# Mutating a nanobody against a PadR family regulator

Our target was a PadR family transcriptional regulator from the TACK group.

Target sequence: MGTAYQRLVRKLTIENLWLYVMSILKKEPLYGYEIGEKIGKNFGFKPGKVTCYMVLYKLKSEGLITTKTVPGNSGGPQRKYYVITPEGEKALEKAKTFLRKLYQEL

Starting nanobody: QWQLVESGGGLVQAGGSLRLSCTASGFTVSDRFMGWYRQTAGNEREWVAFITWEGETHYADSVKGRFTISRDNAKNTVYLQMNSLKPEDTAVYYCATADPDYYGFDSWGQGTPVTVSS

Every structure and outcome here came from computation, and none was checked by experiment.

## CDR2 and the middle of CDR3

We began with T52M, numbering residues sequentially along each chain. The binder's Thr52 lay against the target's Tyr57 and hydrogen-bonded to it. The mutant was expected to bind less avidly than its parent, meaning the best design so far, and was dropped. It could not be placed reliably on the target, but methionine has no hydroxyl, so a lost hydrogen bond was a plausible cause.

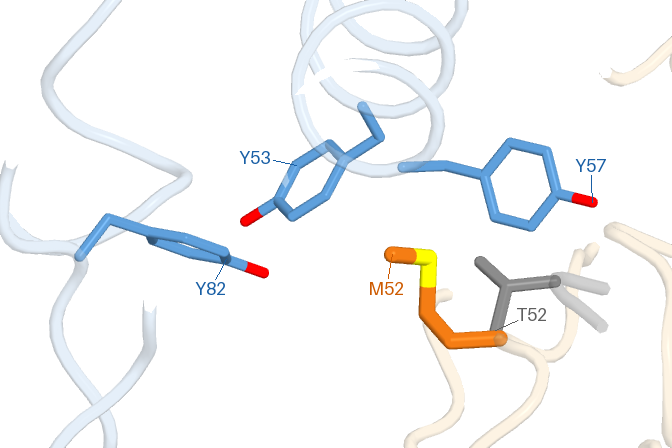
T52M beside target Tyr53, Tyr57 and Tyr82, with the old side chain gray, the new one orange and target residues blue. Only one of the repeated predictions is pictured each time, with dashes for its possible hydrogen bonds; the description keeps to bonds found in a majority of the models.

The next step was Y59A+P100M. The binder's Tyr59 had no lasting contact, while the backbone of Pro100 hydrogen-bonded to target Lys58. The prediction: a better binder, which became the parent. Neither new residue engaged the target steadily. Binder Tyr103 traded target Val55 for Glu15, and binder Phe50 left target Lys49. These contacts did not explain the gain.

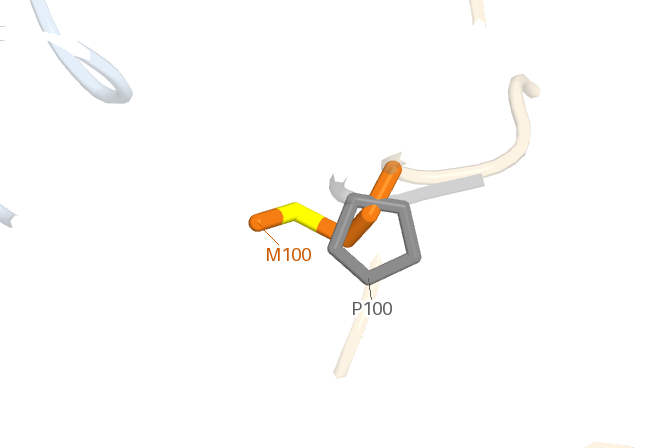
P100M, with no target residue near enough to draw.

Then came S30G+D99N+D101Y, at three positions without steady target contact, since Asp101 no longer held its original salt bridge to target Lys58. These mutations left the nanobody a stronger predicted binder, and all were carried forward. Of the new residues, only Tyr101 reached the target, just grazing Lys58. Removing two negative charges may have helped, but no mutation could be credited individually.

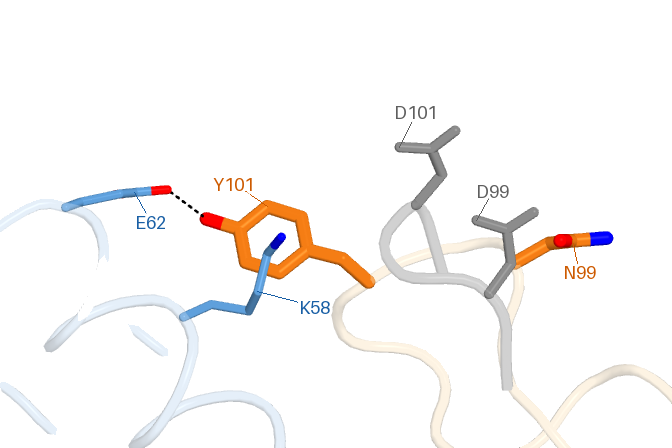
D101Y+D99N, with target Lys58 and Glu62.

## The aromatic residues facing the target helix

In F33Y+Y101R, the binder's Phe33 had been resting against target Tyr53, Met54 and Tyr57, while Tyr101 skimmed target Lys58. According to the prediction, this variant bound far worse than the parent, and it was discarded. No dependable complex emerged. An added hydroxyl might have suited that hydrophobic patch poorly, or arginine might have been repelled by the target's lysine.

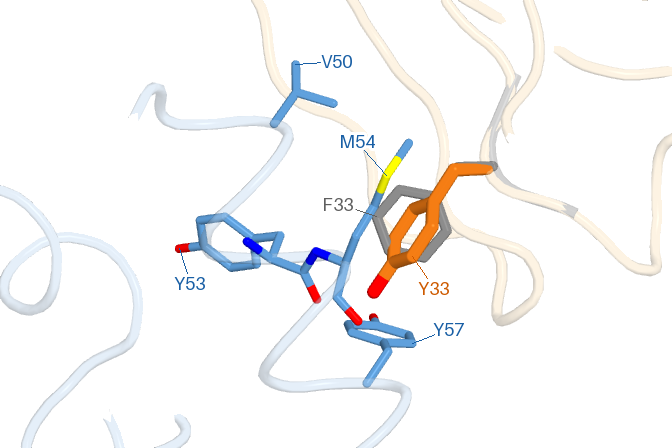
F33Y laid onto the parent's pose, with target Val50, Tyr53, Met54 and Tyr57.

F33I+F50H+Y102K changed that same phenylalanine, along with Phe50, which covered target Val50 and Tyr53, and Tyr102, which brushed target Ile14, Glu15, Thr51 and Val55. The computed effect on binding was a large reduction, so the parent stayed. Again the placement was uncertain. Exchanging two phenyl rings for a smaller aliphatic group and a polar ring probably weakened the hydrophobic face, though the lysine could also have contributed.

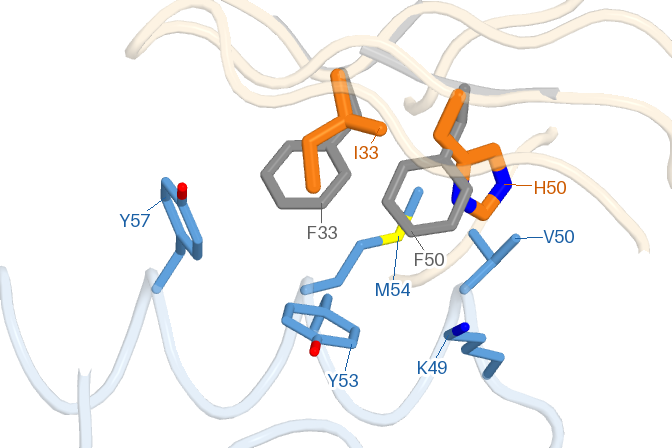
F33I+F50H laid onto the parent's pose, with target Lys49, Val50, Tyr53, Met54 and Tyr57.

## CDR3 around positions 103 and 104

That brought us to G30S+Y103G. The binder's Gly30 had no steady partner, whereas Tyr103 now leaned on target Glu15 and hydrogen-bonded to it. The mutant was predicted to bind less avidly than the parent and was set aside. Ser30 stayed out of the interface, and Gly103 made only glancing contact with target Thr51. Losing the aromatic side chain seemed the likelier cause, although it was not tested alone.

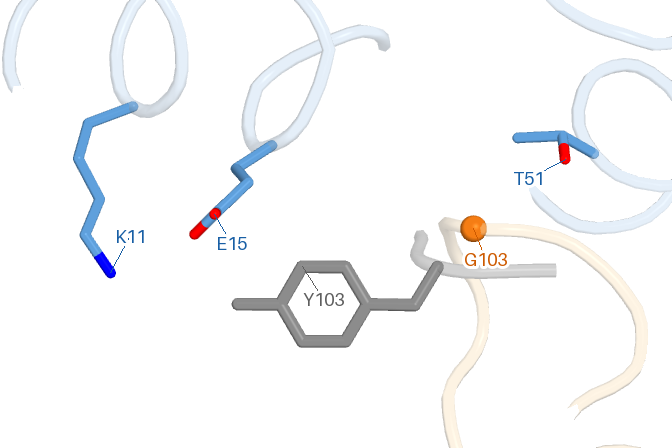
Y103G, with target Lys11, Glu15 and Thr51.

Next door, G104K replaced a glycine that lightly touched target Val50, Thr51 and Met54. The modelled result: a better binder, and our new parent. Lys104 itself only grazed target Met54, but its surroundings shifted. Binder Tyr103 gave up target Glu15 and, together with binder Met100, settled against target Met54, while binder Glu56 gained packing against target Tyr53. Replacing a flexible glycine may have favored a loop shape that better enclosed the target's methionine.

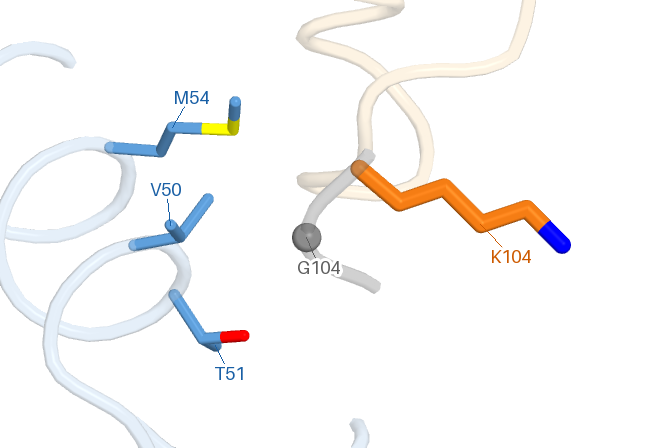
G104K, with target Val50, Thr51 and Met54.

## Around the target's Tyr57 and Met54

Over in CDR2, we had T52L+E54Q. Both original residues lay against target Tyr57, with Thr52 supplying a hydrogen bond, and Glu54 also formed salt bridges to target Lys60 and Lys80. The pair left the nanobody a much weaker binder in the prediction and was rejected. There was no trustworthy pose to inspect, but losing a hydroxyl and a negative charge together offered a reasonable explanation.

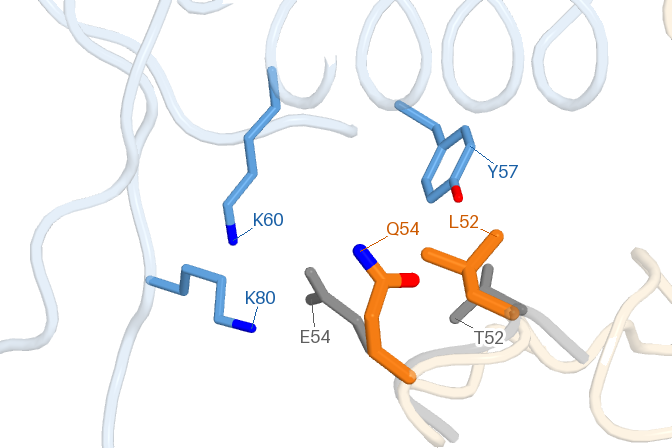
E54Q+T52L, with target Tyr57, Lys60 and Lys80.

F105L was a single mutation of a CDR3 ring that sat on target Val50 and Met54. By the prediction, it bound far worse than the parent, which we retained. Leu105 held no steady contact, and two others disappeared: binder Glu56 with target Tyr53, and binder His58 with target Lys49. Being hydrophobic was apparently insufficient here, perhaps because leucine lacked the ring's reach and flat surface.

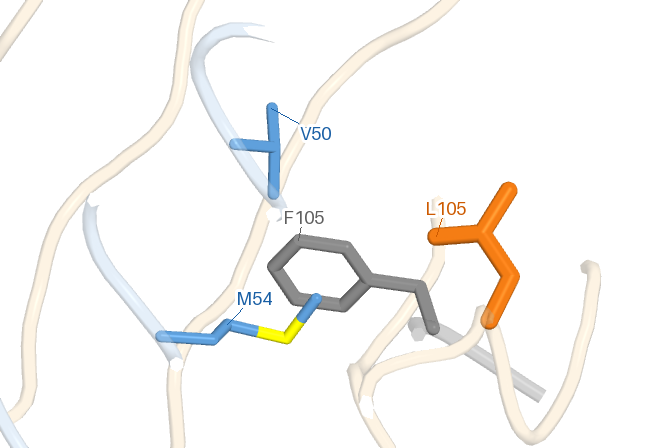
F105L, with target Val50 and Met54.

E54A changed only the glutamate that lay along target Tyr57 and paired with Lys60 and Lys80. Judged against the parent, its predicted effect on binding was a steep reduction, and it was not kept. Ala54 still touched target Tyr57, but both salt bridges were gone. With no other contacts lost, this pointed fairly directly to the value of a negative charge beside those lysines.

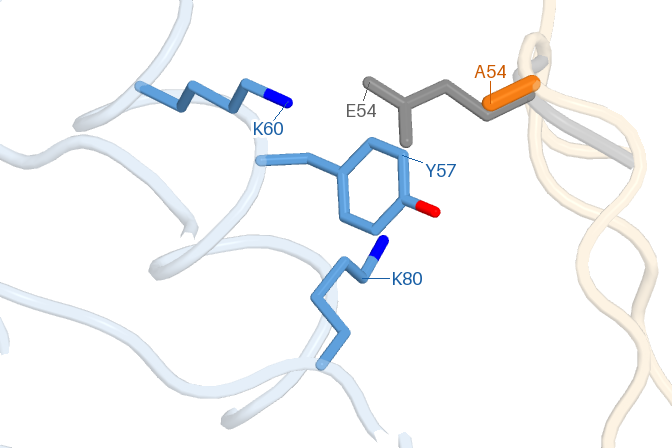
E54A, with target Tyr57, Lys60 and Lys80.

The following step, A98P, altered a small CDR3 residue tucked against target Met54. This mutant was expected to bind much less avidly, so the parent stood. Pro98 preserved that contact. However, binder Tyr103 left target Met54 and Lys58 for Glu15, and binder His58 lost target Lys49. Proline restricts the backbone, and here it probably redirected the rest of the loop.

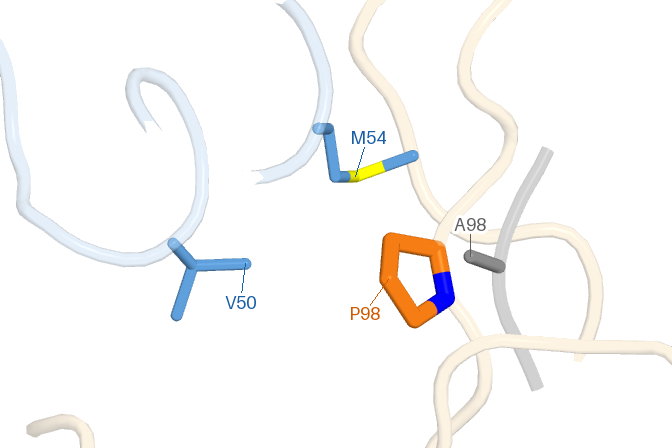
A98P, with target Val50 and Met54.

## Across the CDR2 and CDR3 faces

F50L+Y103F+F105V involved three binder rings: Phe50 on target Val50 and Tyr53, Tyr103 on target Met54, Val55 and Lys58, and Phe105 on target Val50 and Met54. The computed verdict: a far worse binder, which went no further.

Leu50 and Phe103 kept their partners, and new hydrogen bonds even joined the Phe103 backbone to target Thr51 and binder His58 to target Tyr53. But Val105 lost steady contact, and binder Trp47, Glu54 and Glu56 parted from target Val50, Lys60 and Tyr53, respectively. Given F105L, shrinking residue 105 was the leading suspect.

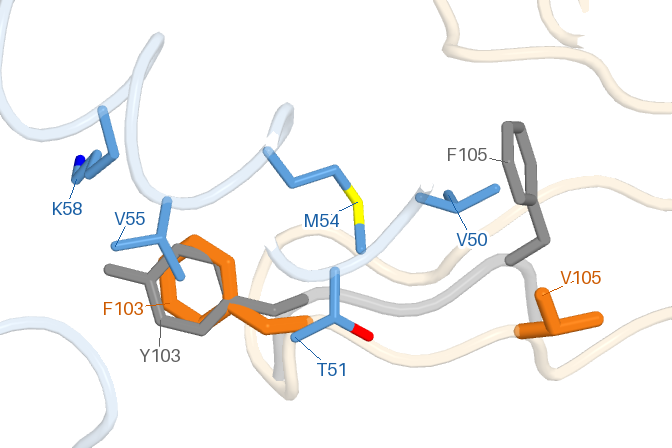
Y103F+F105V, with target Val50, Thr51, Met54, Val55 and Lys58.

Before W53I+E54D+M100L, the binder's Trp53 and Glu54 both touched target Tyr57, the glutamate bridged to target Lys60 and Lys80, and Met100 met target Met54. The mutations left a far weaker predicted binder and were dropped.

Ile53 stayed on target Tyr57, and Leu100 spread across target Met54, Tyr57 and Lys58. Asp54, though, formed neither salt bridge and scarcely reached the tyrosine. Binder Thr52 also lost its hold on target Tyr57, as did binder Phe33 on target Tyr53. Aspartate may have been too short despite its charge, although the other mutations could have shared the blame.

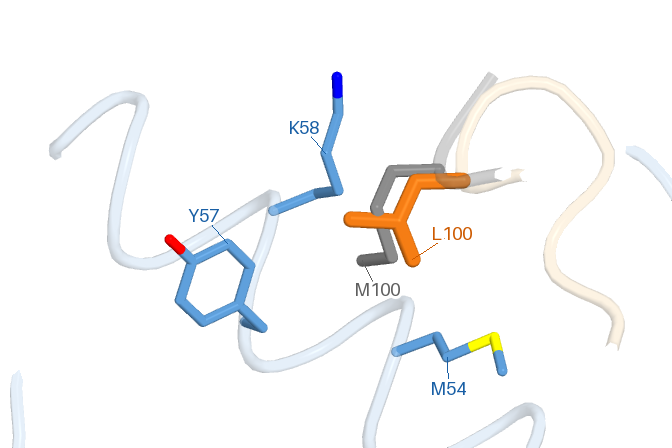
M100L, with target Met54, Tyr57 and Lys58.

Then we came to E56F+A98F. The binder's Glu56 touched target Tyr53, hydrogen-bonded to Tyr57 and formed a salt bridge with Lys80, while binder Ala98 sat against target Met54. According to the model, the variant bound much worse than the parent and was discarded. Its position on the target was unresolved. Phenylalanine could not supply glutamate's polar interactions, and it may also have crowded the space at position 98.

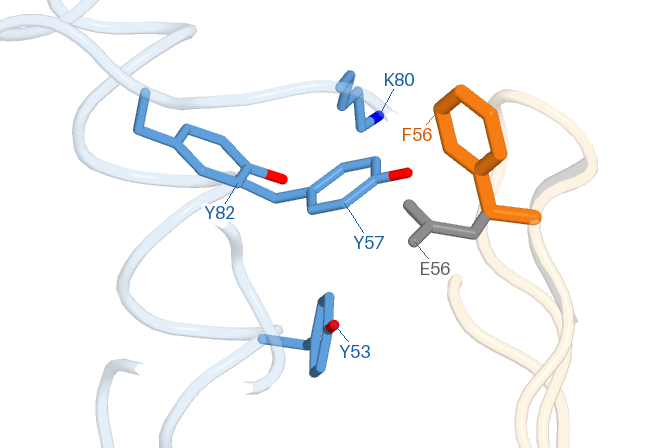
E56F laid onto the parent's pose, with target Tyr53, Tyr57, Lys80 and Tyr82.

T52I+W53M+H58Y lay entirely within CDR2. Thr52, with its hydrogen bond, and Trp53 both rested on target Tyr57, while the binder's His58 contacted target Lys49 and Tyr53. The predicted effect was a large drop in binding, leaving the parent in place.

Ile52 and Met53 still met target Tyr57, without the hydrogen bond, and Tyr58 retained only target Tyr53. Binder Glu54 lost both salt bridges, and binder Phe33 lost target Tyr53. The combination seemed to preserve much of the packing while disturbing the polar network.

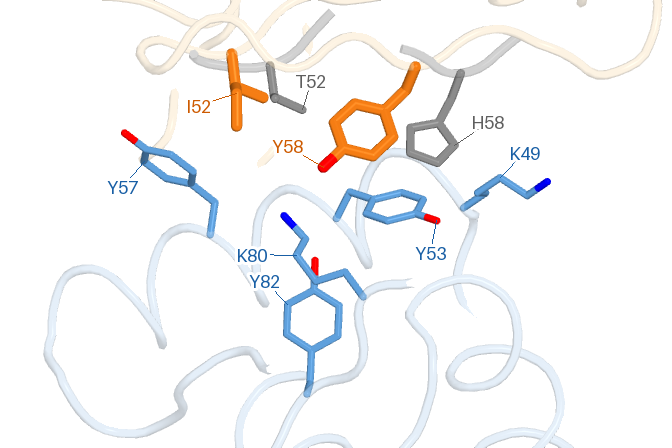
H58Y+T52I, with target Lys49, Tyr53, Tyr57, Lys80 and Tyr82.

In A59Y+Y103F+K104G, the binder's Ala59 and Lys104 had only brushed target Lys49 and Met54, respectively, while Tyr103 lay across target Met54, Val55 and Lys58. The mutant was expected to bind far less avidly than the parent and was rejected.

Tyr59 and Gly104 kept those faint contacts, but Phe103 merely skimmed target Met54. Binder Glu56, His58 and Phe105 lost target Tyr53, Lys49 and Met54, respectively. Since Phe103 had packed well in an earlier variant carrying Lys104, the returning glycine may have loosened the loop, though this step did not isolate it.

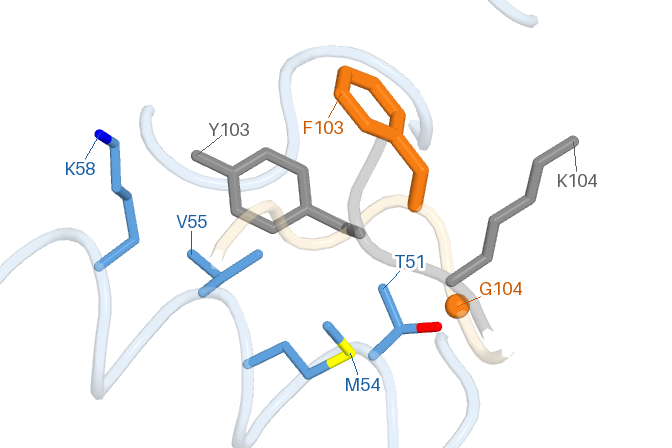
Y103F+K104G, with target Thr51, Met54, Val55 and Lys58.

## The whole interface

The best design carried S30G+Y59A+D99N+P100M+D101Y+G104K. It was predicted to bind far better than the starting nanobody, with a confidently modelled interface.

Final sequence: QWQLVESGGGLVQAGGSLRLSCTASGFTVGDRFMGWYRQTAGNEREWVAFITWEGETHAADSVKGRFTISRDNAKNTVYLQMNSLKPEDTAVYYCATANMYYYKFDSWGQGTPVTVSS

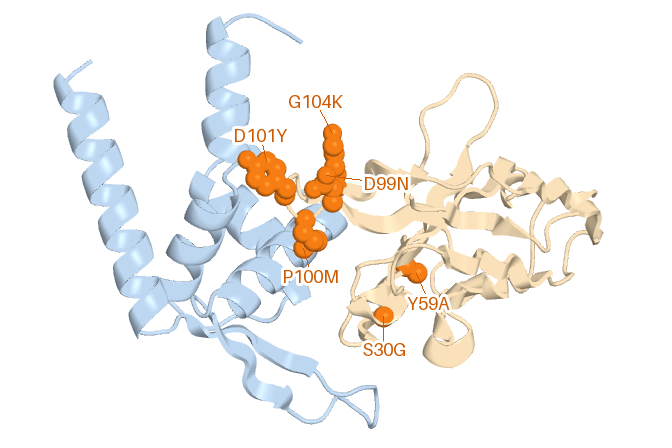
The final complex, with the target pale blue, the binder pale orange and side chains that differ from the start as orange spheres.

So what did this target want? The predictions favored a hydrophobic cover over its helical Val50, Tyr53, Met54 and Tyr57. On the binder, that meant phenylalanine at 105 and alanine at 98, each supported by a single mutation, with Trp47 and Met100 adding contact. Aromatic residues at 33, 50, 53 and 103 also appeared suitable, as did His58, though these were changed only in combinations.

Beside that cover, the predictions favored a polar network: binder Thr52 and Glu56 hydrogen-bonding to target Tyr57, Glu56 pairing with target Lys80, and binder Glu54 reaching both target Lys60 and Lys80. At binder position 104 they preferred lysine to glycine, probably for its influence on the loop.

The changes to avoid, by these predictions, were smaller aliphatic residues at 105, proline at 98, and loss of the charge at 54 or the threonine at 52. With less certainty, they also argued against shortening the acid at 54, adding bulk at 98, or stripping the ring from 103.